# Fitting a nanobody to the toxin RelE

The binder covers a mostly helical surface of the addiction module toxin RelE. Nonpolar side chains lie there among arginines and a run of acidic residues, bordered by a strand and loops near the start of the chain.

Target sequence: MYTVDYTRQALKTHSKLPRNIALQIREKMADITEDPYAQHGNVTKLQNRAGYGLRVGDWRVIYNIDRGKTIIIVIKIGTRGEVYR

The binder is a nanobody of 124 residues that meets this surface mainly through its three variable loops, CDR1, CDR2 and CDR3.

Starting design: EVQLLESGGGEVQPGGSLRLSCAASGFTFSDIDMSWYRQAPGKQREWVSTIFTLGKTHYAESVKGRFTISRDNAKNTLYLQMSSLRAEDTAVYYCARDDVYSSSLYTGEGVDVWGQGTLVTVKP

Structure prediction before any mutation:
Amino acid sequence: MYTVDYTRQALKTHSKLPRNIALQIREKMADITEDPYAQHGNVTKLQNRAGYGLRVGDWRVIYNIDRGKTIIIVIKIGTRGEVYR
Amino acid sequence: EVQLLESGGGEVQPGGSLRLSCAASGFTFSDIDMSWYRQAPGKQREWVSTIFTLGKTHYAESVKGRFTISRDNAKNTLYLQMSSLRAEDTAVYYCARDDVYSSSLYTGEGVDVWGQGTLVTVKP
Repeated sequence: MYTVDYTRQALKTHSKLPRNIALQIREKMADITEDPYAQHGNVTKLQNRAGYGLRVGDWRVIYNIDRGKTIIIVIKIGTRGEVYR
Repeated sequence: EVQLLESGGGEVQPGGSLRLSCAASGFTFSDIDMSWYRQAPGKQREWVSTIFTLGKTHYAESVKGRFTISRDNAKNTLYLQMSSLRAEDTAVYYCARDDVYSSSLYTGEGVDVWGQGTLVTVKP
């Protein structure tokens, strides 16, 4: 079972999200922890940078998977234009 | 004022069953993720199970298939049904309210309210 942690930057953004978005992100991340490499709806592997992108409404969650430590690290949360610059 | 009060702990033989309850008050129970954690003597507190607002449940590998988390939103109560108990399940069990804005799943750092705990002892 993978655990999920956030970077300090991601945590700051997460703490300011609308509540419904924060709840959806928590549940989606929990689903991802059960099988991080399975195909999940609204998740895309990034091509021009490391990691994965999860879409929740207008928000995007960028994360990496550390298989060695069995941890998922949420690197960045932002709107579509902000996270893909 | 937010409060979580656990009950249902006690002594049980290996292979036995117990049901833990956690009475919650002071918040909208149906709108928040709830978890169980446990701490064995001399060990760090560890995650056991979480039930999410939308009803999905997740379990630590060590309890999967033996423990069932559930909630009764009408009674503001969280439950943990434990079966096939083993000596390694001996611990103080804590009811926990997860912070919706927490960075962490399953590490305990994302818990904003802890109960006081109920002791489960599985006899050797």

Every structure here is modelled, and every binding outcome is a prediction drawn from the modelled interface, not a measurement. Each variant is built on, and compared with, the best design so far, called the incumbent. Residues are numbered sequentially along each chain, not by an antibody scheme.

## 1. Ser103 to Thr

Ser103, in the binder's CDR3, rests against target Tyr6. Would you keep a threonine here or drop it?

Result: Keep it; predicted binding improves greatly, and this variant becomes the incumbent. Thr103 still meets Tyr6 and also reaches target Leu11 and His14. Its extra methyl group probably fills space that serine leaves open. Nearby, binder Asp98 settles against target Arg26 and binder Val100 against target Arg19, while binder Leu105 leaves target Val4.

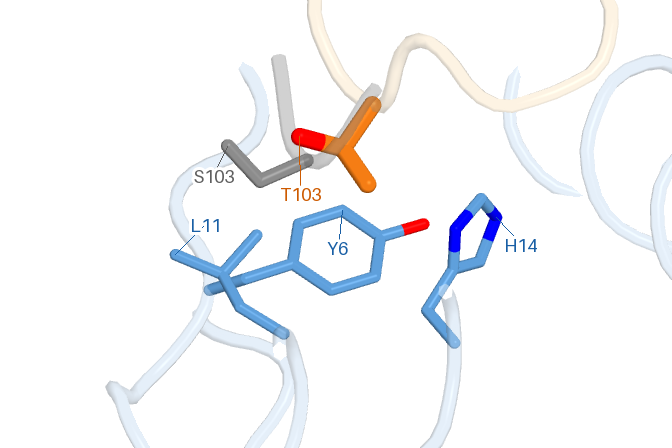
Ser103 to Thr, with the old side chain in gray, the new one in orange, and target Tyr6, Leu11 and His14 in blue. These views use one predicted model apiece and draw its polar contacts as dashes; the discussion ignores those that don't recur across predictions.

## 2. Val100 to Trp

Val100 in CDR3 touches target Arg19 and Leu23. Is a tryptophan here predicted to enhance binding?

Result: No, it sharply reduces predicted binding. Trp100 cannot be placed reliably in the model, so contacts do not explain the loss. The double ring may simply be too large for a space that suits valine.

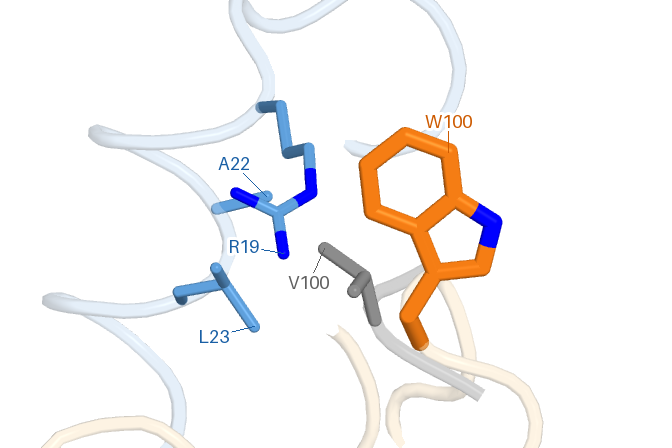
Val100 to Trp, beside target Arg19, Ala22 and Leu23.

## 3. Tyr101 to Gln

Tyr101 in CDR3 lies against target Ser15 and Ala22. Its backbone hydrogen-bonds to target His14, and its side chain to the backbone of target Leu17 and Arg19. Does the glutamine variant show enhanced predicted affinity over the incumbent?

Result: No, it is greatly diminished. Gln101 only grazes target His14, Ser15, Leu17 and Ala22, and a new contact between binder Thr53 and target Leu23 does not compensate. Glutamine can form hydrogen bonds, but it seems too short to reach tyrosine's partners.

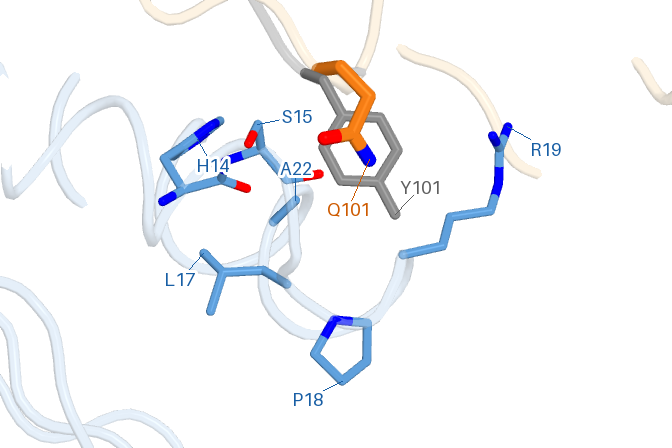
Tyr101 to Gln, with target His14, Ser15, Leu17, Arg19 and Ala22.

## 4. Tyr106 to Ala

Tyr106 in CDR3 leans on target Met1. Would you keep the alanine variant or drop it?

Result: Drop it; predicted binding suffers badly. Ala106 has no lasting contact with the target, although binder Thr53 again picks up target Leu23. Aromatic rings pair well with methionine, and a lone methyl group probably leaves that nonpolar surface uncovered.

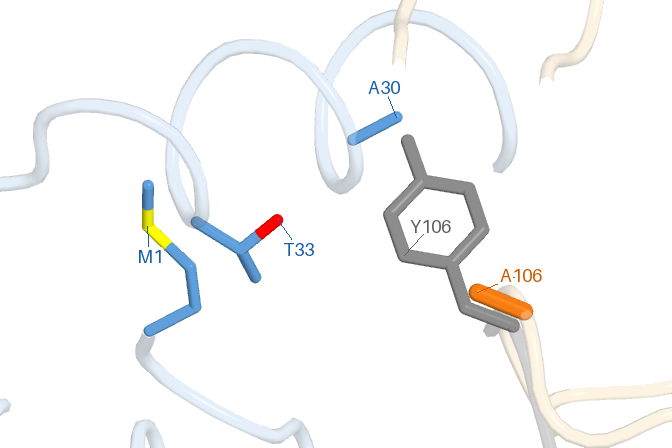
Tyr106 to Ala, near target Met1, Ala30 and Thr33.

## 5. Tyr101 to Val

The incumbent's Tyr101 touches target Ser15 and Ala22 and hydrogen-bonds to His14, Leu17 and Arg19. Does valine at this position enhance modelled binding?

Result: No, it reduces modelled binding by a wide margin. Val101 keeps only the Ser15 contact, presumably because a short, nonpolar side chain can neither reach the target backbone nor bond to it. Other CDR3 contacts shift: Leu105, Tyr106 and Thr107 gain target Val4, Thr33 and Thr3 respectively, while Asp98 and Val100 lose their packing against target Arg26 and Arg19.

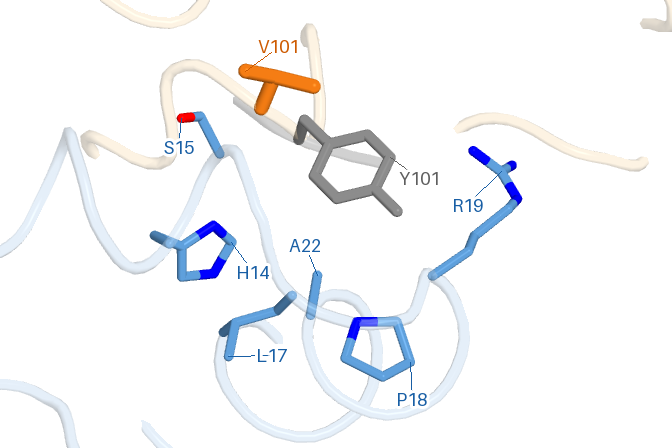
Tyr101 to Val, with target His14, Ser15, Leu17, Arg19 and Ala22.

## 6. His58 to Arg

His58 in CDR2 sits against target Ala30, Asp31 and Glu34, hydrogen-bonding to both acids. Is the arginine variant expected to show higher affinity than the incumbent?

Result: No, expected affinity is diminished. Arg58 forms salt bridges with both acids but fits closely only against target Asp31. The compact ring's fit and hydrogen bonds appear to be worth more than charge pairs made by a long, flexible side chain.

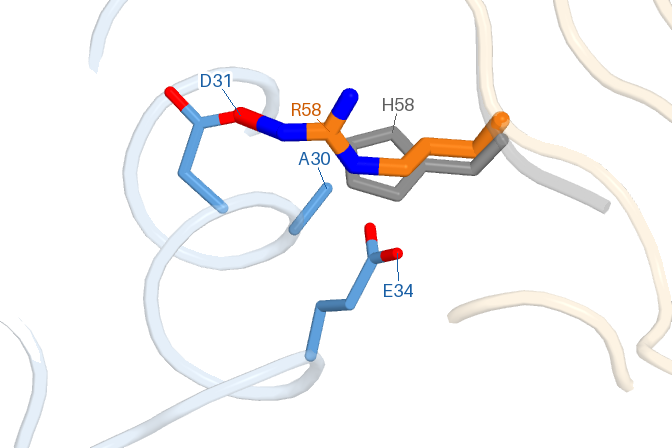
His58 to Arg, facing target Ala30, Asp31 and Glu34.

## 7. Leu105 to His

Leu105 in CDR3 nestles among target Arg26, Met29 and Ala30. Would you keep or drop a substitution to histidine?

Result: Drop it; computed binding suffers. His105 touches the same residues, so the contacts alone do not account for the change. A polar ring is probably a poorer match than leucine for methionine, alanine and the hydrocarbon stem of arginine.

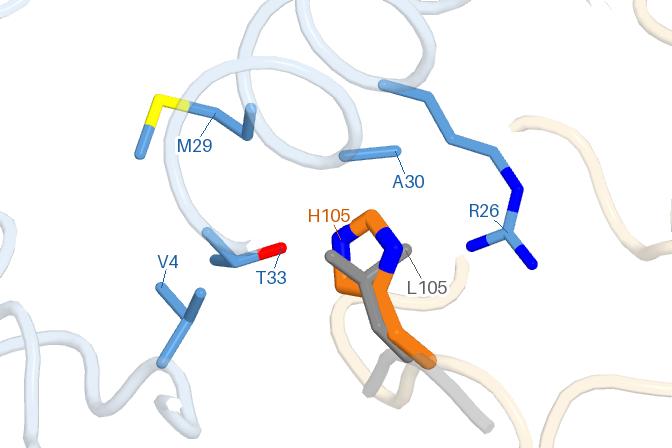
Leu105 to His, among target Val4, Arg26, Met29, Ala30 and Thr33.

## 8. Ile32 to Tyr

Ile32 in CDR1 only brushes target Arg19. Is the tyrosine variant predicted to enhance binding to RelE?

Result: Yes, it enhances predicted binding, and Tyr32 joins Thr103 in the incumbent. The tyrosine lies against Arg19 in this model. A broad aromatic ring likely offers arginine more surface to rest on than branched isoleucine does.

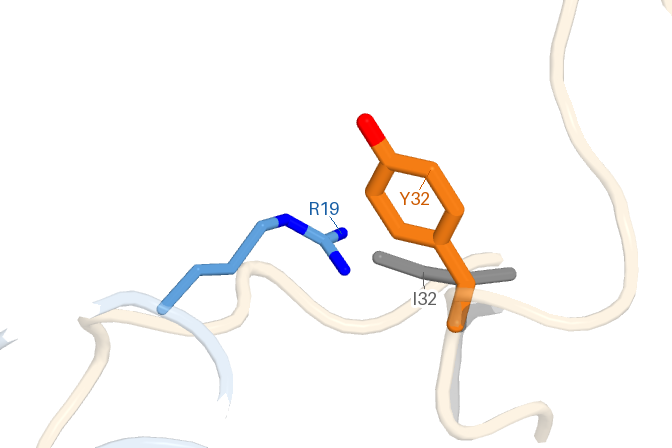
Ile32 to Tyr, next to target Arg19.

## 9. Leu54 to Ser

Leu54 in CDR2 contacts target Gln24 and Glu27. Does the serine variant show enhanced computed affinity over the incumbent?

Result: Yes, it is enhanced, and Ser54 is carried forward with Tyr32 and Thr103. Ser54 hydrogen-bonds to Glu27, and the backbones of binder Ser102 and Ser104 gain hydrogen bonds to target Arg26. A small hydroxyl group probably suits this polar spot better than leucine, which covers the carboxylate without offering it a partner.

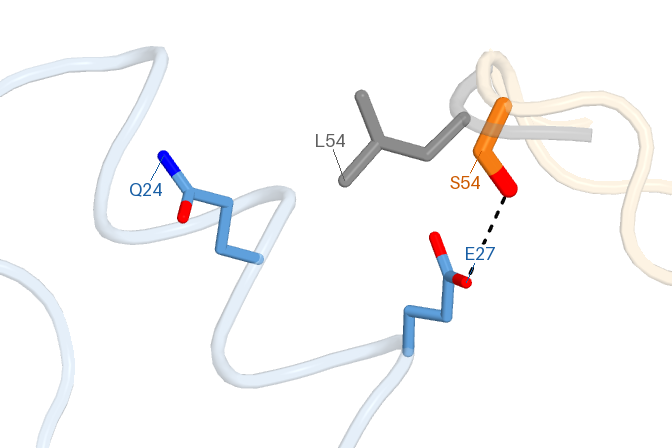
Leu54 to Ser, beside target Gln24 and Glu27.

## 10. Gly110 to Ala

Gly110 in CDR3 makes no consistent contact with the target. Would you keep an alanine here or drop it?

Result: Either way; predicted binding hardly shifts, so the incumbent retains glycine. Ala110 just skims target Arg26, apparently too lightly to matter.

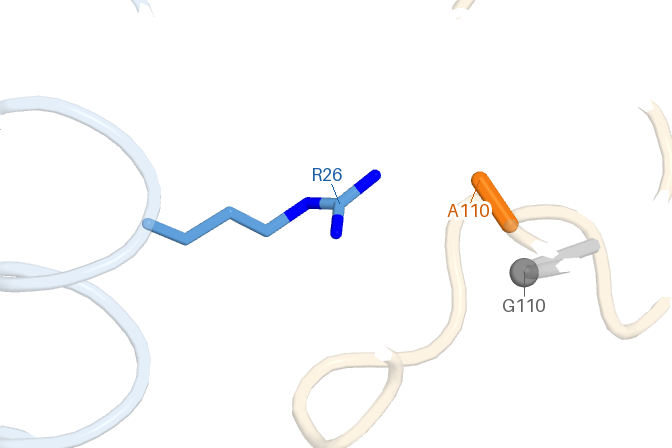
Gly110 to Ala, near target Arg26.

## 11. Gly108 to Pro

Gly108, also in CDR3, has no regular partner on the target. Does the proline variant enhance modelled binding?

Result: No, modelled binding is essentially unaltered, and glycine stays. Pro108 finds no partner either, and binder framework residue Trp47 loses touch with target Met1. The loop seems to tolerate a more constrained backbone here without profiting from it.

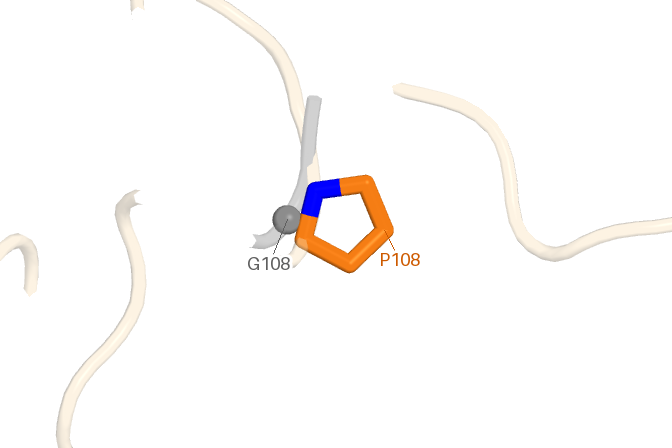
Gly108 to Pro, with no target residue close enough to be drawn.

## 12. Leu105 to Asp

Binder Leu105 still sits among target Arg26, Met29 and Ala30. Does the aspartate variant show greater predicted affinity than the incumbent?

Result: No, it is far lower. Asp105 makes only a glancing contact with target Val4. Binder Ser102 and Ser104 lose their backbone hydrogen bonds to target Arg26, and binder Tyr106 parts from target Met1. Burying a charge on this largely nonpolar patch is probably costly, even with an arginine nearby, which fits the milder loss with histidine.

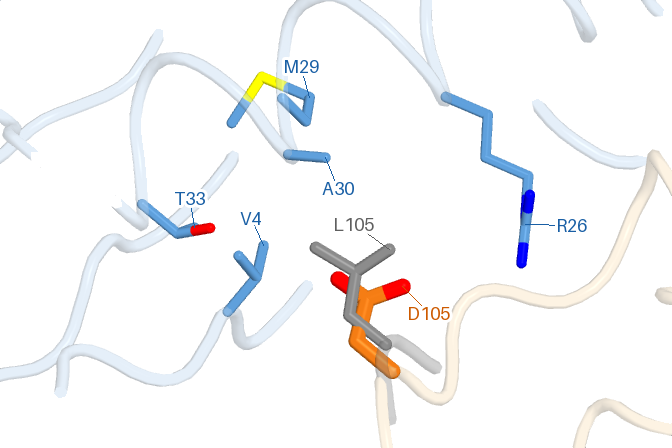
Leu105 to Asp, with target Val4, Arg26, Met29, Ala30 and Thr33.

## 13. His58 to Asp

Binder His58 touches target Ala30 and hydrogen-bonds to target Asp31 and Glu34. Would you keep the aspartate variant or drop it?

Result: Drop it; expected binding suffers. Asp58 gives up those contacts and places a negative charge close to Glu34, which likely repels it. Binder Trp47 also loses target Met1, and binder Phe52 loses target Arg26.

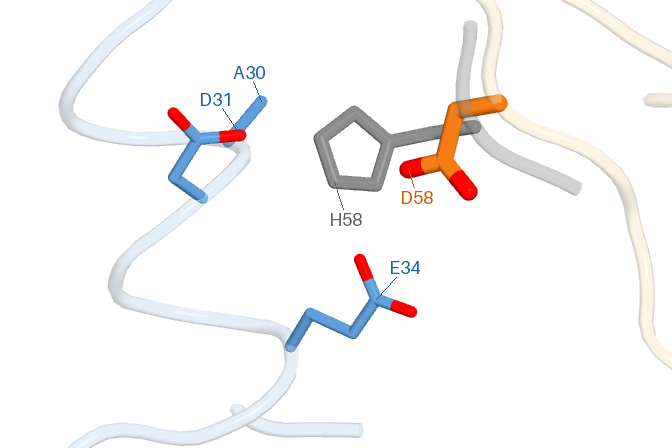
His58 to Asp, facing target Ala30, Asp31 and Glu34.

## 14. Asp31 to Trp

The binder's own Asp31, in CDR1, hydrogen-bonds through its backbone to target Arg19. Is a tryptophan here expected to enhance binding?

Result: No, predicted binding is about the same, and aspartate stays. Trp31 makes the same hydrogen bond. Because the bond comes from the main chain, the identity of the side chain probably matters little.

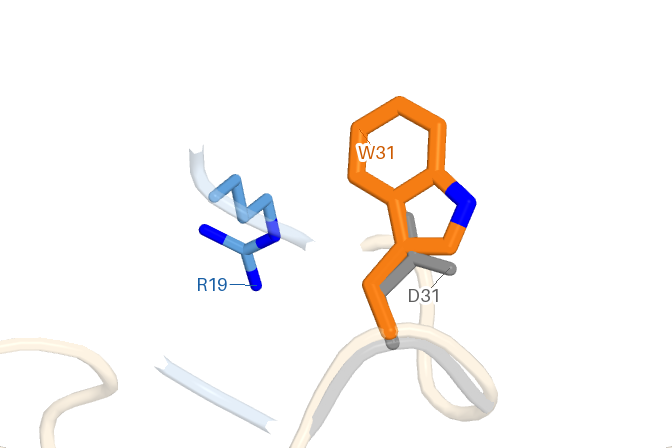
Binder Asp31 to Trp, beside target Arg19.

## 15. Lys56 to Arg

Lys56 in CDR2 lies along target Glu27 and forms a salt bridge with target Asp31. Does the arginine variant show enhanced modelled affinity over the incumbent?

Result: No, it is comparable, and lysine is retained. Arg56 reproduces both interactions, suggesting that either long, positive side chain serves. The backbone hydrogen bonds from binder Ser102 and Ser104 to target Arg26 disappear at no evident cost, so they may contribute little.

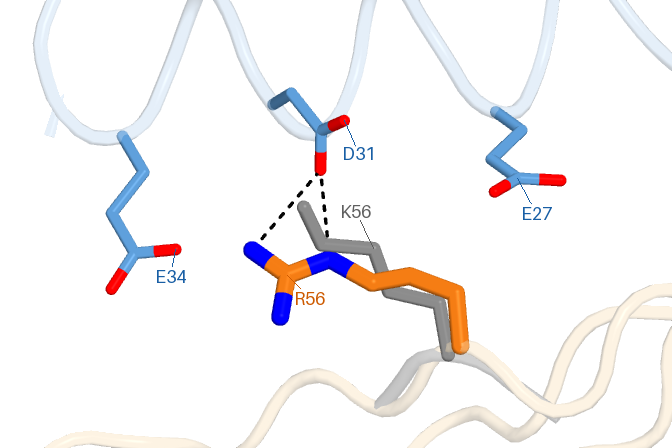
Lys56 to Arg, with target Glu27, Asp31 and Glu34.

## 16. Asp33 to Met

Asp33 in CDR1 forms a salt bridge with target Arg26. Would you keep or drop a substitution to methionine?

Result: Drop it; computed binding suffers. Met33 rests against target Arg26 and Glu27 but cannot pair charges. Binder Thr53 takes over hydrogen bonding to Glu27 from Ser54, and binder Tyr32 renews its contact with target Arg19. Binder Phe52 and His58 lose target Arg26 and Ala30 respectively. The new contacts seem unable to repay the lost salt bridge and the disturbed CDR2 fit.

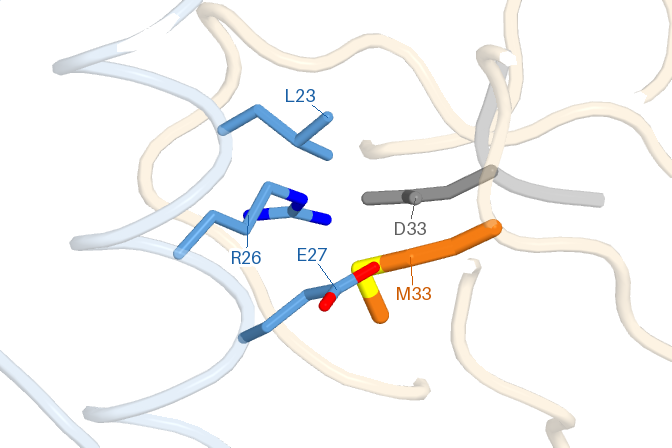
Asp33 to Met, near target Leu23, Arg26 and Glu27.

## 17. Tyr101 to Arg

Binder Tyr101 meets target Ser15 and Ala22, with hydrogen bonds to target His14 and the backbone of Leu17 and Arg19. Is the arginine variant predicted to enhance binding?

Result: No, predicted binding is roughly unaltered, and the incumbent keeps tyrosine. Of those contacts, Arg101 retains only the hydrogen bond to the Leu17 backbone. Since glutamine and valine lose this bond and fare much worse, reaching it may matter more than having a ring. The contacts do not explain why the other losses cost so little.

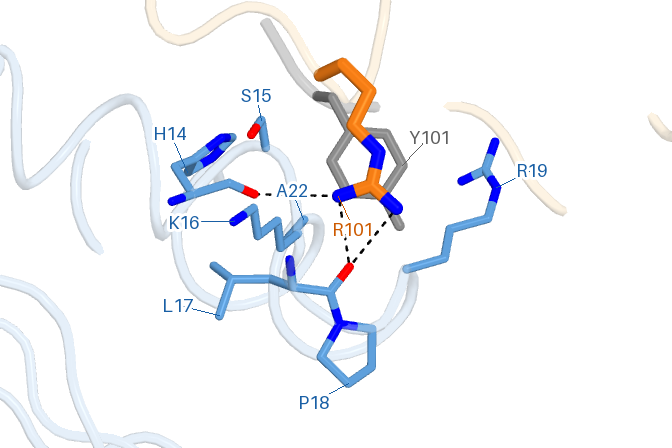
Tyr101 to Arg, with target His14, Ser15, Leu17, Arg19 and Ala22.

## The resulting design

The best design overall carries Ser103 to Thr, Ile32 to Tyr and Leu54 to Ser. Its predicted binding is far better than that of the starting design, and its interface is modelled with confidence.

Final sequence: EVQLLESGGGEVQPGGSLRLSCAASGFTFSDYDMSWYRQAPGKQREWVSTIFTSGKTHYAESVKGRFTISRDNAKNTLYLQMSSLRAEDTAVYYCARDDVYSTSLYTGEGVDVWGQGTLVTVKP

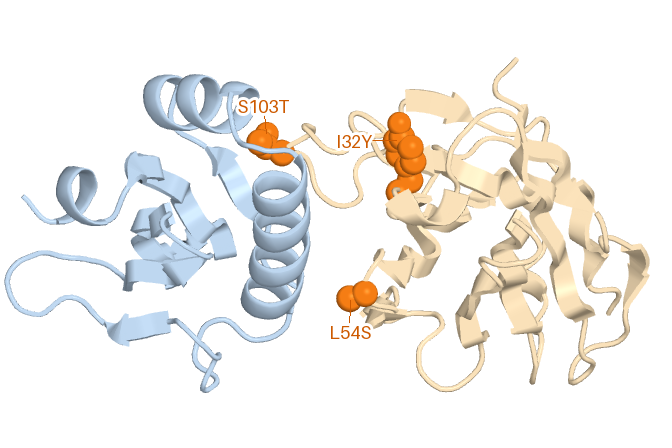
The whole final complex, with the target in pale blue, the binder in pale orange, and the side chains that differ from the start as orange spheres.

## What RelE wants from a binder

In CDR3, the predictions favor a close fit to the target's nonpolar surfaces: threonine at 103 against Tyr6, Leu11 and His14, leucine at 105 against Met29 and Ala30, and tyrosine at 106 against Met1. Position 100 does better with compact valine than with tryptophan. Position 101 appears to need a long hydrogen-bond donor, tyrosine or arginine, that reaches the backbone of target Leu17.

Along the target's acidic stretch of Glu27, Asp31 and Glu34, the predictions favor serine at binder position 54, lysine or arginine at 56, and histidine at 58. Target Arg26 pairs with binder Asp33 and Asp98, though only Asp33 is tested. Tyrosine is favored at binder position 32, but its contact with target Arg19 is not a steady feature of the final model. The substitutions tried at binder positions 31, 108 and 110 make little difference.

The predictions disfavor great bulk at binder position 100, shorter side chains at 101 or 106, polar or charged ones at 105, either aspartate or arginine at 58, and removal of the acid at 33.